The target is an XRE family transcriptional regulator from Sphingomonadales.

Target sequence: MSGSRTITRDDDRLDNVHPGSILREDFLIGGEIPVEEVVEGAGIASERIEAILAEQAPVDANIDLRLARYFGISEGFFLGLQIDFDLEEERRAHGDELARIVTRAA

The binder is a nanobody, starting as: QVQLVETGGGLVQPGGSLKLSCAASGSSFRLFNSGWYRQAPGKQRELVATMTIIGKTKSEDSVKGRFTISRDNAKNTVYLQMNSLKPEDTAVYYCNARIYTRRRVNYWGQGTQVTVSS

Predicted structure:
Amino acid sequence: MSGSRTITRDDDRLDNVHPGSILREDFLIGGEIPVEEVVEGAGIASERIEAILAEQAPVDANIDLRLARYFGISEGFFLGLQIDFDLEEERRAHGDELARIVTRAA
Amino acid sequence: QVQLVETGGGLVQPGGSLKLSCAASGSSFRLFNSGWYRQAPGKQRELVATMTIIGKTKSEDSVKGRFTISRDNAKNTVYLQMNSLKPEDTAVYYCNARIYTRRRVNYWGQGTQVTVSS
Repeated sequence: MSGSRTITRDDDRLDNVHPGSILREDFLIGGEIPVEEVVEGAGIASERIEAILAEQAPVDANIDLRLARYFGISEGFFLGLQIDFDLEEERRAHGDELARIVTRAA
Repeated sequence: QVQLVETGGGLVQPGGSLKLSCAASGSSFRLFNSGWYRQAPGKQRELVATMTIIGKTKSEDSVKGRFTISRDNAKNTVYLQMNSLKPEDTAVYYCNARIYTRRRVNYWGQGTQVTVSS
């Protein structure tokens, strides 16, 4: 397929993708939504949402459910992004250790 | 691997209507922002309409009120309803989408020709 290339096409940084970057770039900036509206509308304390936007705190279940209701998206959307982030961080930090684990024989 | 395929183009008389479709297919992806662009002969590709992941839309002034972007999340398909078509709308129409597969990547479709002539 001449129009798509998945192994070499990368418009983003090679850095891991934190859920906060997606919330910031694709929801707030892209949607032209000020963070204050999320604080009021989703009932998330300003310091909690700011820490996530700064990529300094994880999304937990409480925040996922509030954002899902507020933005009208599927429950688990942001938790799924968090899972992707956490697994990749772990692979980067402990890859050699993980590689030594032998799969249990079936 | 994600693939975007546009359909629905064709020849139509001025004042007519067409509905373009852009189907995203692949495994383990989420469709983020999407949009339609067009390129007339001898001109640069230009934005027509966009939709964010939360459904917020924007459109170029020249098509405002005539073209409507929409999306069916269950089908991973983005549409462009084009009404009151004019000869100046003649162009190849391209779908673009920002898609997440653990990285955010922009994809383009192959394009579909729209020709408005009497």

The site on the target is mostly helical, with hydrophobic I22, F27, F71, F77 and L81, acidic E25, D26 and D84, and the glycines G30 and G31. Target loops add L14, V17, E32 and I33. Numbering runs sequentially along each chain, not by an antibody scheme.

All structures and binding changes here come from computed predictions, not measurements. Each step mutates the parent, meaning the best design so far, and is compared with it.

Q: Is the F32D+I53M variant predicted to hold onto the target as well as the starting design?

A: No, far less well, so the parent stays. F32 in CDR1 rests against the target's I22, D26 and F77, and I53 in CDR2 against its F27 and F77. The variant cannot be placed reliably. An aspartate between hydrophobic residues and another acid is probably costly, though the methionine may contribute.

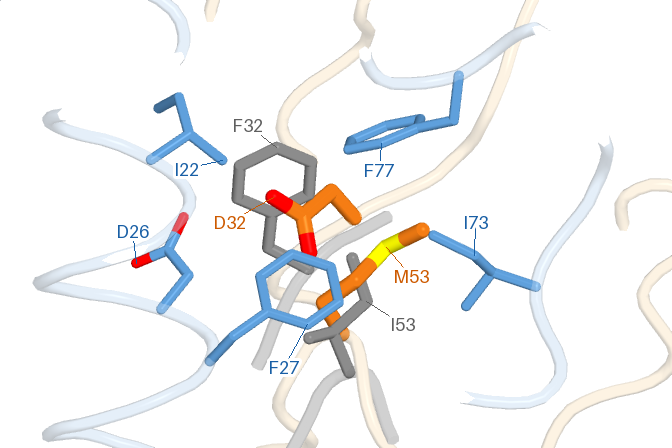
F32D+I53M by target I22, D26, F27 and F77, with old side chains gray, new ones orange and target residues blue. In every panel, a dashed line is a polar contact in that particular model; the text goes by what most predictions agree on, which may be fewer bonds.

Q: I54G+R103E would impair predicted recognition. True?

A: True, severely, and both are dropped. I54 in CDR2 nestles against the target's F27, I33 and F71, while R103 in CDR3 lies near its like-charged R92. No dependable binding mode emerges afterward. Glutamate should ease that repulsion, so losing the hydrophobic side chain at 54 is the likelier cause.

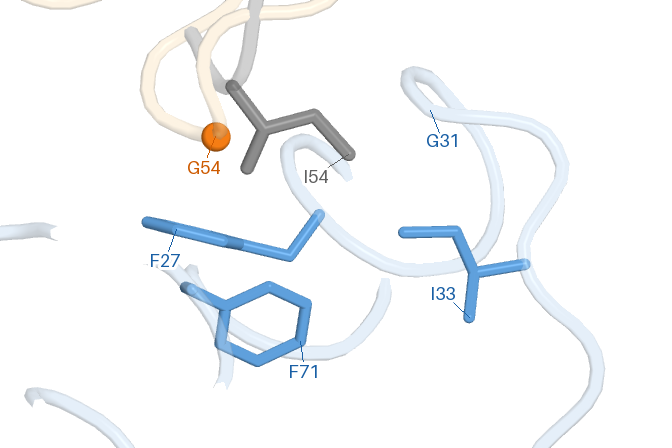
I54G with target F27, G31, I33 and F71.

Q: How does F32L fare against the parent?

A: It is predicted to fare better and becomes the parent. Leucine keeps this CDR1 position against the target's I22 and D26 but gives up F77. Binder R104 gains a hydrogen bond to the backbone of target S21, while binder Y100 leaves target I22. Perhaps a smaller hydrophobe lets the loops settle more comfortably.

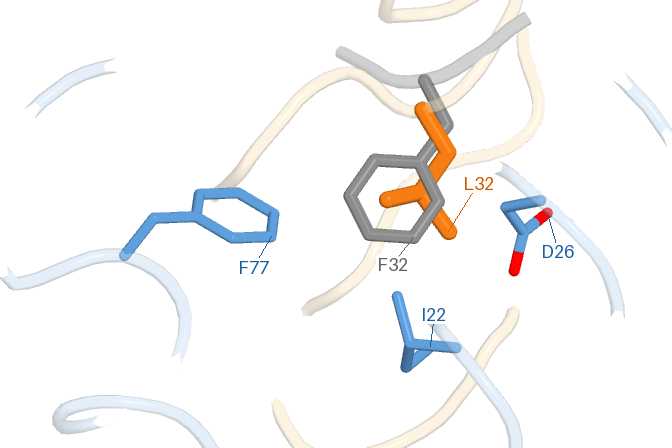
F32L beside target I22, D26 and F77.

Q: Does T52A+K56F still hold on as well as before?

A: Yes, and the modelled hold is even better, so both CDR2 mutations carry forward. A52 sits against the target's G30, which threonine only grazed. F56 trades a salt bridge with target E32 for packing on G31 and E32. Glycines leave backbone exposed, which may suit nonpolar partners, but neither mutation can be credited alone.

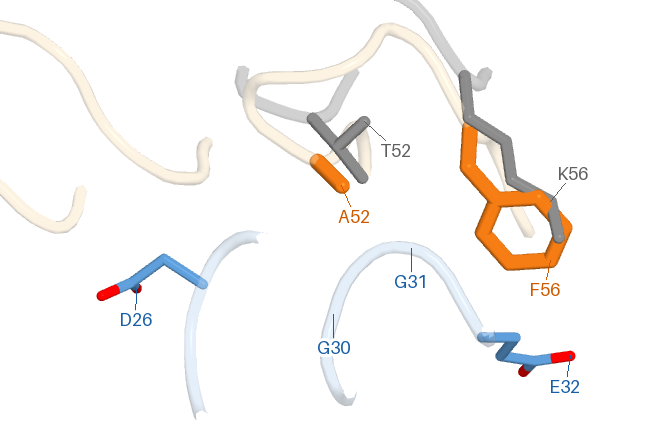
T52A+K56F near target G30, G31 and E32.

Q: R102G would impair recognition. True?

A: Not true; predicted recognition stays steady, and the parent stands. In CDR3, glycine loses arginine's packing and salt bridge with target D84 and merely brushes V17. It also removes a positive charge near the target's R91, so loss and relief may cancel.

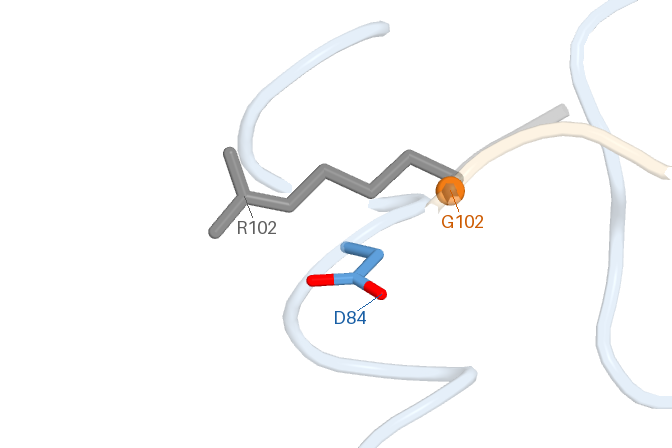
R102G and target D84.

Q: How does R102G+R104V fare?

A: Better, by prediction, and both are kept. R104 in CDR3 touched target I22, hydrogen-bonded to S21 and formed salt bridges with E25 and D26; valine simply leans on the target's V17. Binder N33 now touches target D26 and bonds to its backbone. Since R102G alone changed little, the gain points to R104V, at least alongside glycine. Salt bridges must repay the cost of shedding water, and these may have been worth less than they looked.

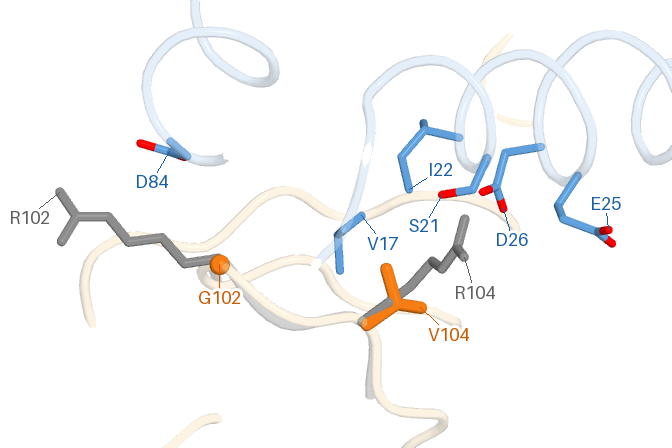
R102G+R104V with target V17, S21, E25, D26 and D84.

Q: Does L32I+N33K hold on as well as the parent?

A: No, its computed hold is weaker, and it is set aside. The binder shifts: in CDR1, I32 keeps target D26 but exchanges I22 for F77, and K33 loses asparagine's bond to the D26 backbone without finding a lasting partner. Binder A52 also leaves target G30. Either mutation could disturb the seating.

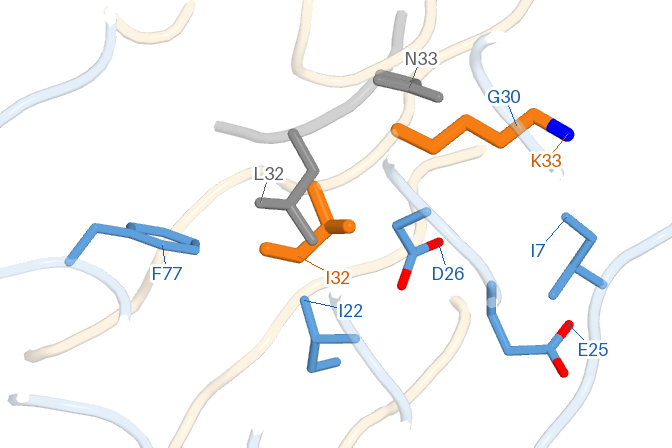
L32I+N33K among target I22, D26, G30 and F77.

Q: R103Y would impair recognition. Is that so?

A: No, it is predicted to stay about level, and the parent remains. Arginine skims the target's D15 and V17, whereas tyrosine lies against L14. This CDR3 contact apparently adds little.

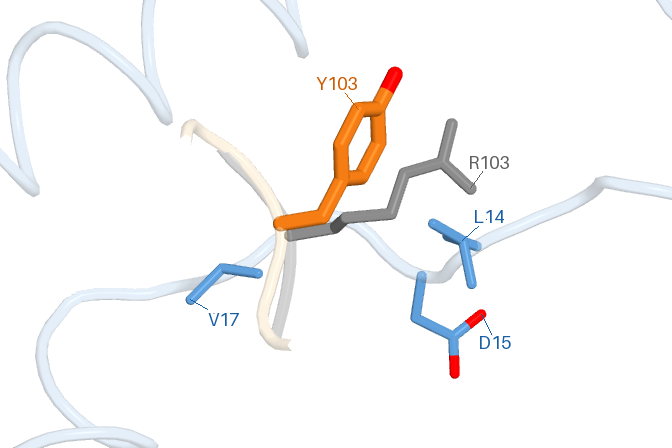
R103Y near target L14, D15 and V17.

Q: How does F56Y compare with the parent?

A: Its predicted binding is about equal, so F56 stays. Both rings cover the target's G31 and E32, and tyrosine adds a hydrogen bond to E32. That bond may only replace one with water.

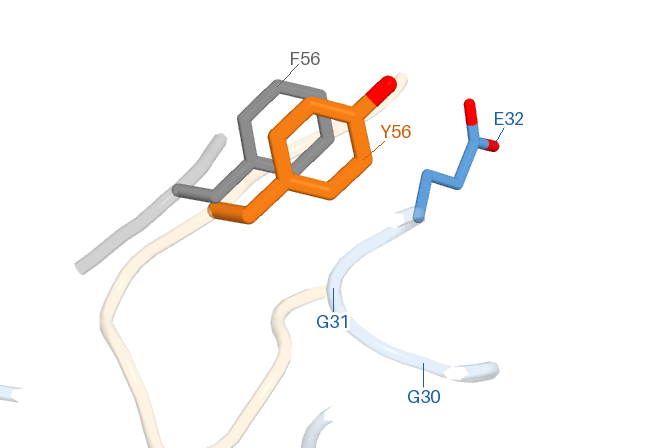
F56Y beside target G30, G31 and E32.

Q: Does L32I+F56L keep the parent's hold?

A: No, it is expected to hold less well and is dropped. L56 still reaches the target's G31 and E32, but I32 loses target I22. Binder N33 and A52 also part from target D26 and G30, respectively. A second setback involving L32I suggests that branching near the backbone fits poorly there, though neither step isolates it.

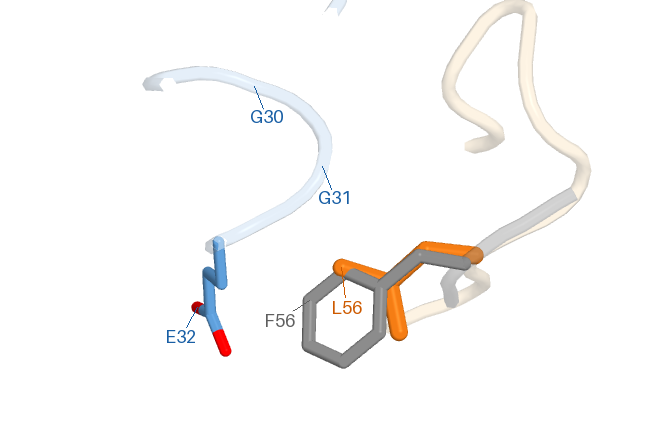
F56L with target G30, G31 and E32.

Q: N33I+A52P would impair recognition. True?

A: True, predicted recognition suffers, and neither is kept. I33 touches target D26, but its side chain cannot hydrogen-bond. P52 only grazes the target's G30 and G31, and binder I54 and F56 lose their packing on G31. Proline may distort CDR2, although its effect cannot be separated from isoleucine's.

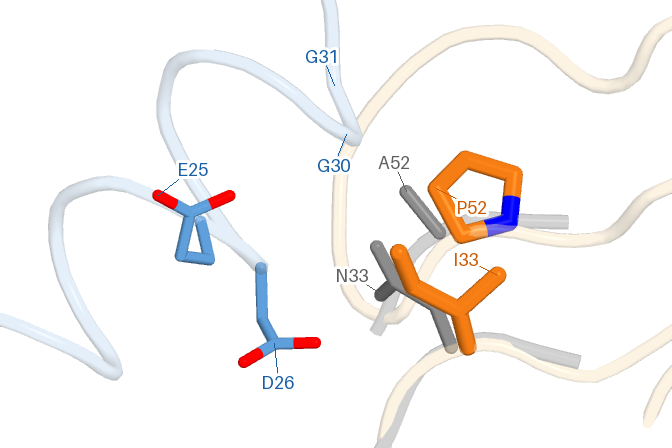
N33I+A52P near target D26, G30 and G31.

Q: Briefly, how does R30I+L31I fare?

A: It fares better in the prediction and becomes the parent. In CDR1, I30 stays against target F77 without arginine's hydrogen bond to that backbone, and position 31 has no consistent contact before or after. Binder N33 loses its bond to the backbone of target D26. A nonpolar neighbor may suit F77, but the contacts do not really explain the gain.

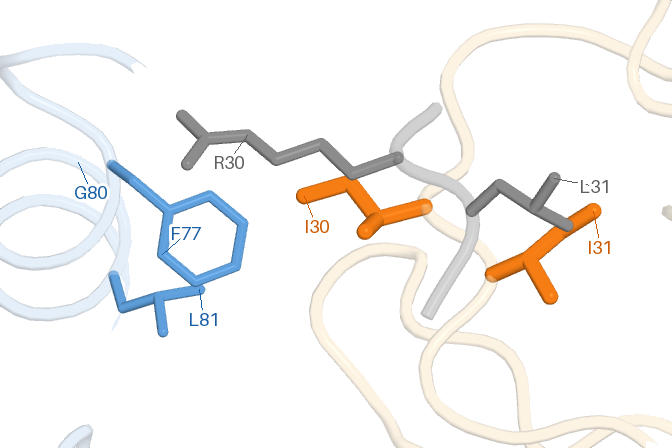
R30I+L31I by target F77, G80 and L81.

Q: Does R98K+Y100R hold on as well as before?

A: No, the modelled hold is far weaker, and the parent stays. In CDR3, K98 preserves the salt bridge with target D26. Y100 lay against the target's V17, L81 and D84, hydrogen-bonding to D84; arginine instead contacts G80 and L81 and forms a salt bridge with D84. The binder shifts, and its L32 and I53 leave target D26. Charge pairing seems a poor substitute for the ring, though R98K may share the blame.

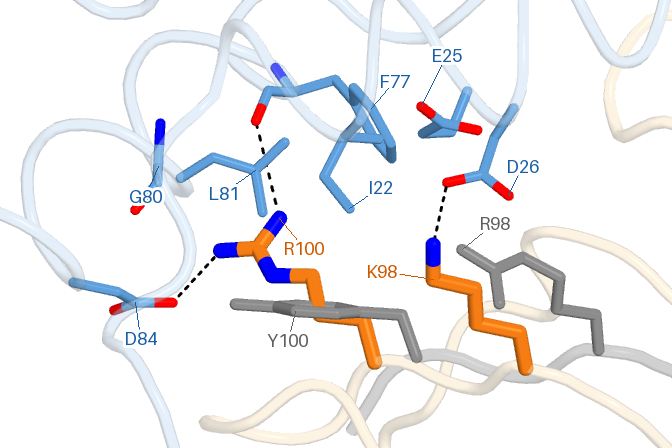
R98K+Y100R with target D26, G80, L81 and D84.

Q: N33L+V105I would impair recognition. True or not?

A: Not true; computed recognition is about unchanged, and the parent is retained. L33 gives up a hydrogen bond to target D26, and position 105 in CDR3 makes no lasting contact either way. The bond from N33 therefore looks dispensable.

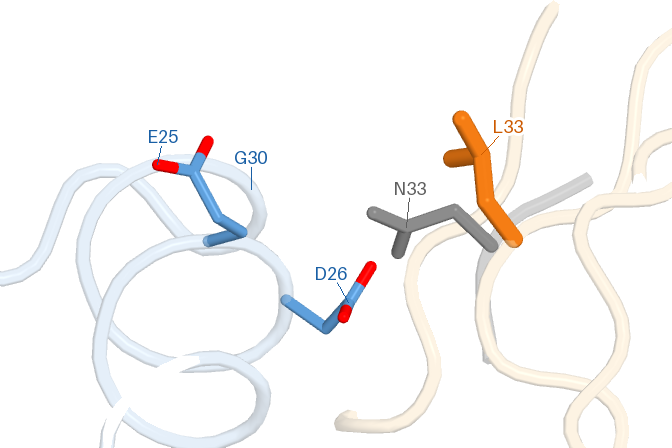
N33L beside target E25, D26 and G30.

Q: How does R103K+Y107D fare against the parent?

A: About equally, as modelled, so neither carries forward. In this parent R103 rests on target L14, while lysine just brushes V17. Position 107 in CDR3 has no steady target partner as either residue, which may be why so drastic a swap is tolerated.

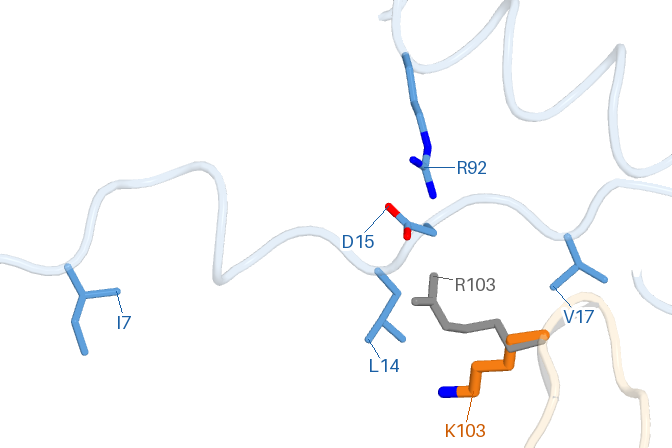
R103K near target L14, D15 and V17.

Q: Does G102K still hold onto the target as well?

A: Yes, about as well by prediction, and glycine stays. Lysine reaches the target's D84, where glycine only skimmed V17, but forms no salt bridge. As with arginine earlier, a positive charge here brings no evident benefit.

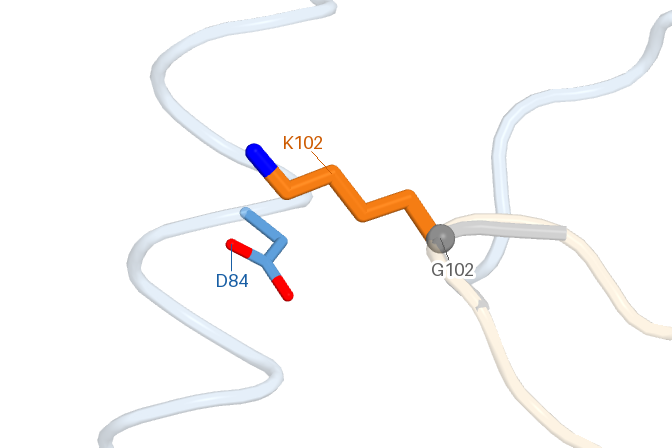
G102K and target D84.

Q: I54D+G102W would impair recognition. True?

A: True, it is predicted to weaken, and the pair is discarded. I54 fitted against the target's F27, G31, I33 and F71, whereas aspartate makes only glancing contact. W102 gains packing on target D84 and R91. A charge in the hydrophobic patch is the likelier problem, although tryptophan is not tested alone.

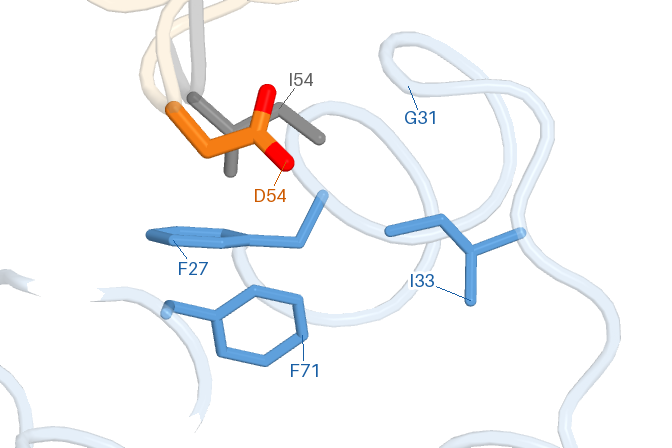
I54D among target F27, G31, I33 and F71.

Q: How would you sum up I54N+Y100K against the parent?

A: Its predicted binding is far worse, so the parent stands. N54 scarcely meets the patch that isoleucine covered. K100 keeps the target's V17 and L81 and forms a salt bridge with D84, but lacks tyrosine's broad face. Both mutations sacrifice nonpolar surface, and both may matter.

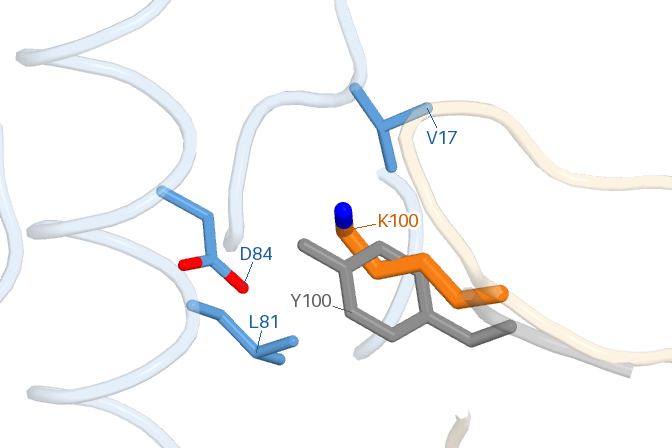
Y100K with target V17, L81 and D84.

Q: Does R103V hold on as well as the parent?

A: Yes, its expected hold is much the same, and R103 stays. Valine rests on target L14 as arginine does, suggesting that this contact needs no charge.

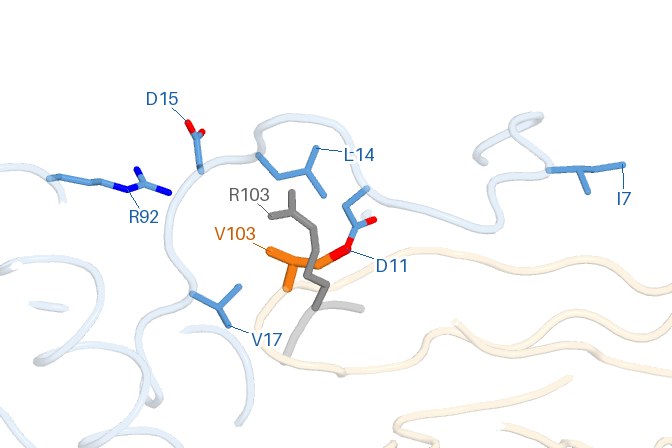
R103V near target L14, D15 and V17.

The best design overall carries R30I+L31I+F32L+T52A+K56F+R102G+R104V. It is predicted to bind far better than the start, with a confidently modelled interface.

Final sequence: QVQLVETGGGLVQPGGSLKLSCAASGSSFIILNSGWYRQAPGKQRELVATMAIIGFTKSEDSVKGRFTISRDNAKNTVYLQMNSLKPEDTAVYYCNARIYTGRVVNYWGQGTQVTVSS

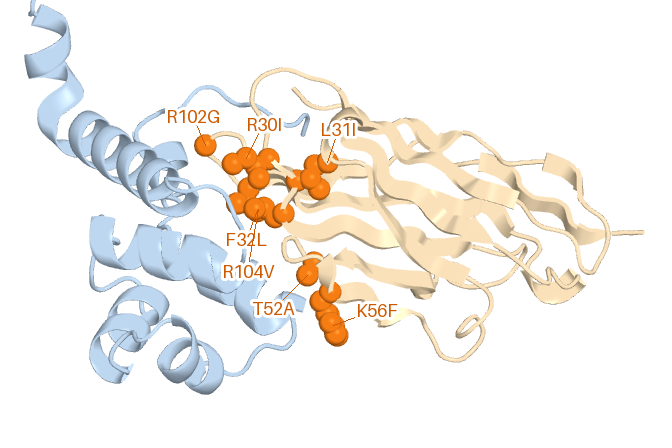
The final complex, with the target pale blue, the binder pale orange and side chains that differ from the start as orange spheres.

What, then, does this target want? The predictions favor well-fitted hydrophobic side chains on all three binder loops. In CDR2, I53 and I54 cover the target's F27, I33, F71 and F77, while small A52 and an aromatic ring at 56 lie along its G30 to E32 stretch. In CDR1, I30 meets target F77, and leucine is preferred at 32, against target I22 and D26. In CDR3, Y100 spans the target's V17, L81 and D84, and compact valine is favored over arginine at 104.

Binder K58 and R98 keep salt bridges with target E32 and D26, respectively, though their worth is never isolated. Binder positions 102 and 103 accept varied side chains.

The predictions argue against aspartate at binder position 32, glycine or polar residues at 54, and a positive charge replacing Y100, and more tentatively against isoleucine at 32 and proline at 52. All these warnings come from paired mutations. Despite the site's acids, the predictions favor nonpolar fit over extra salt bridges and hydrogen bonds.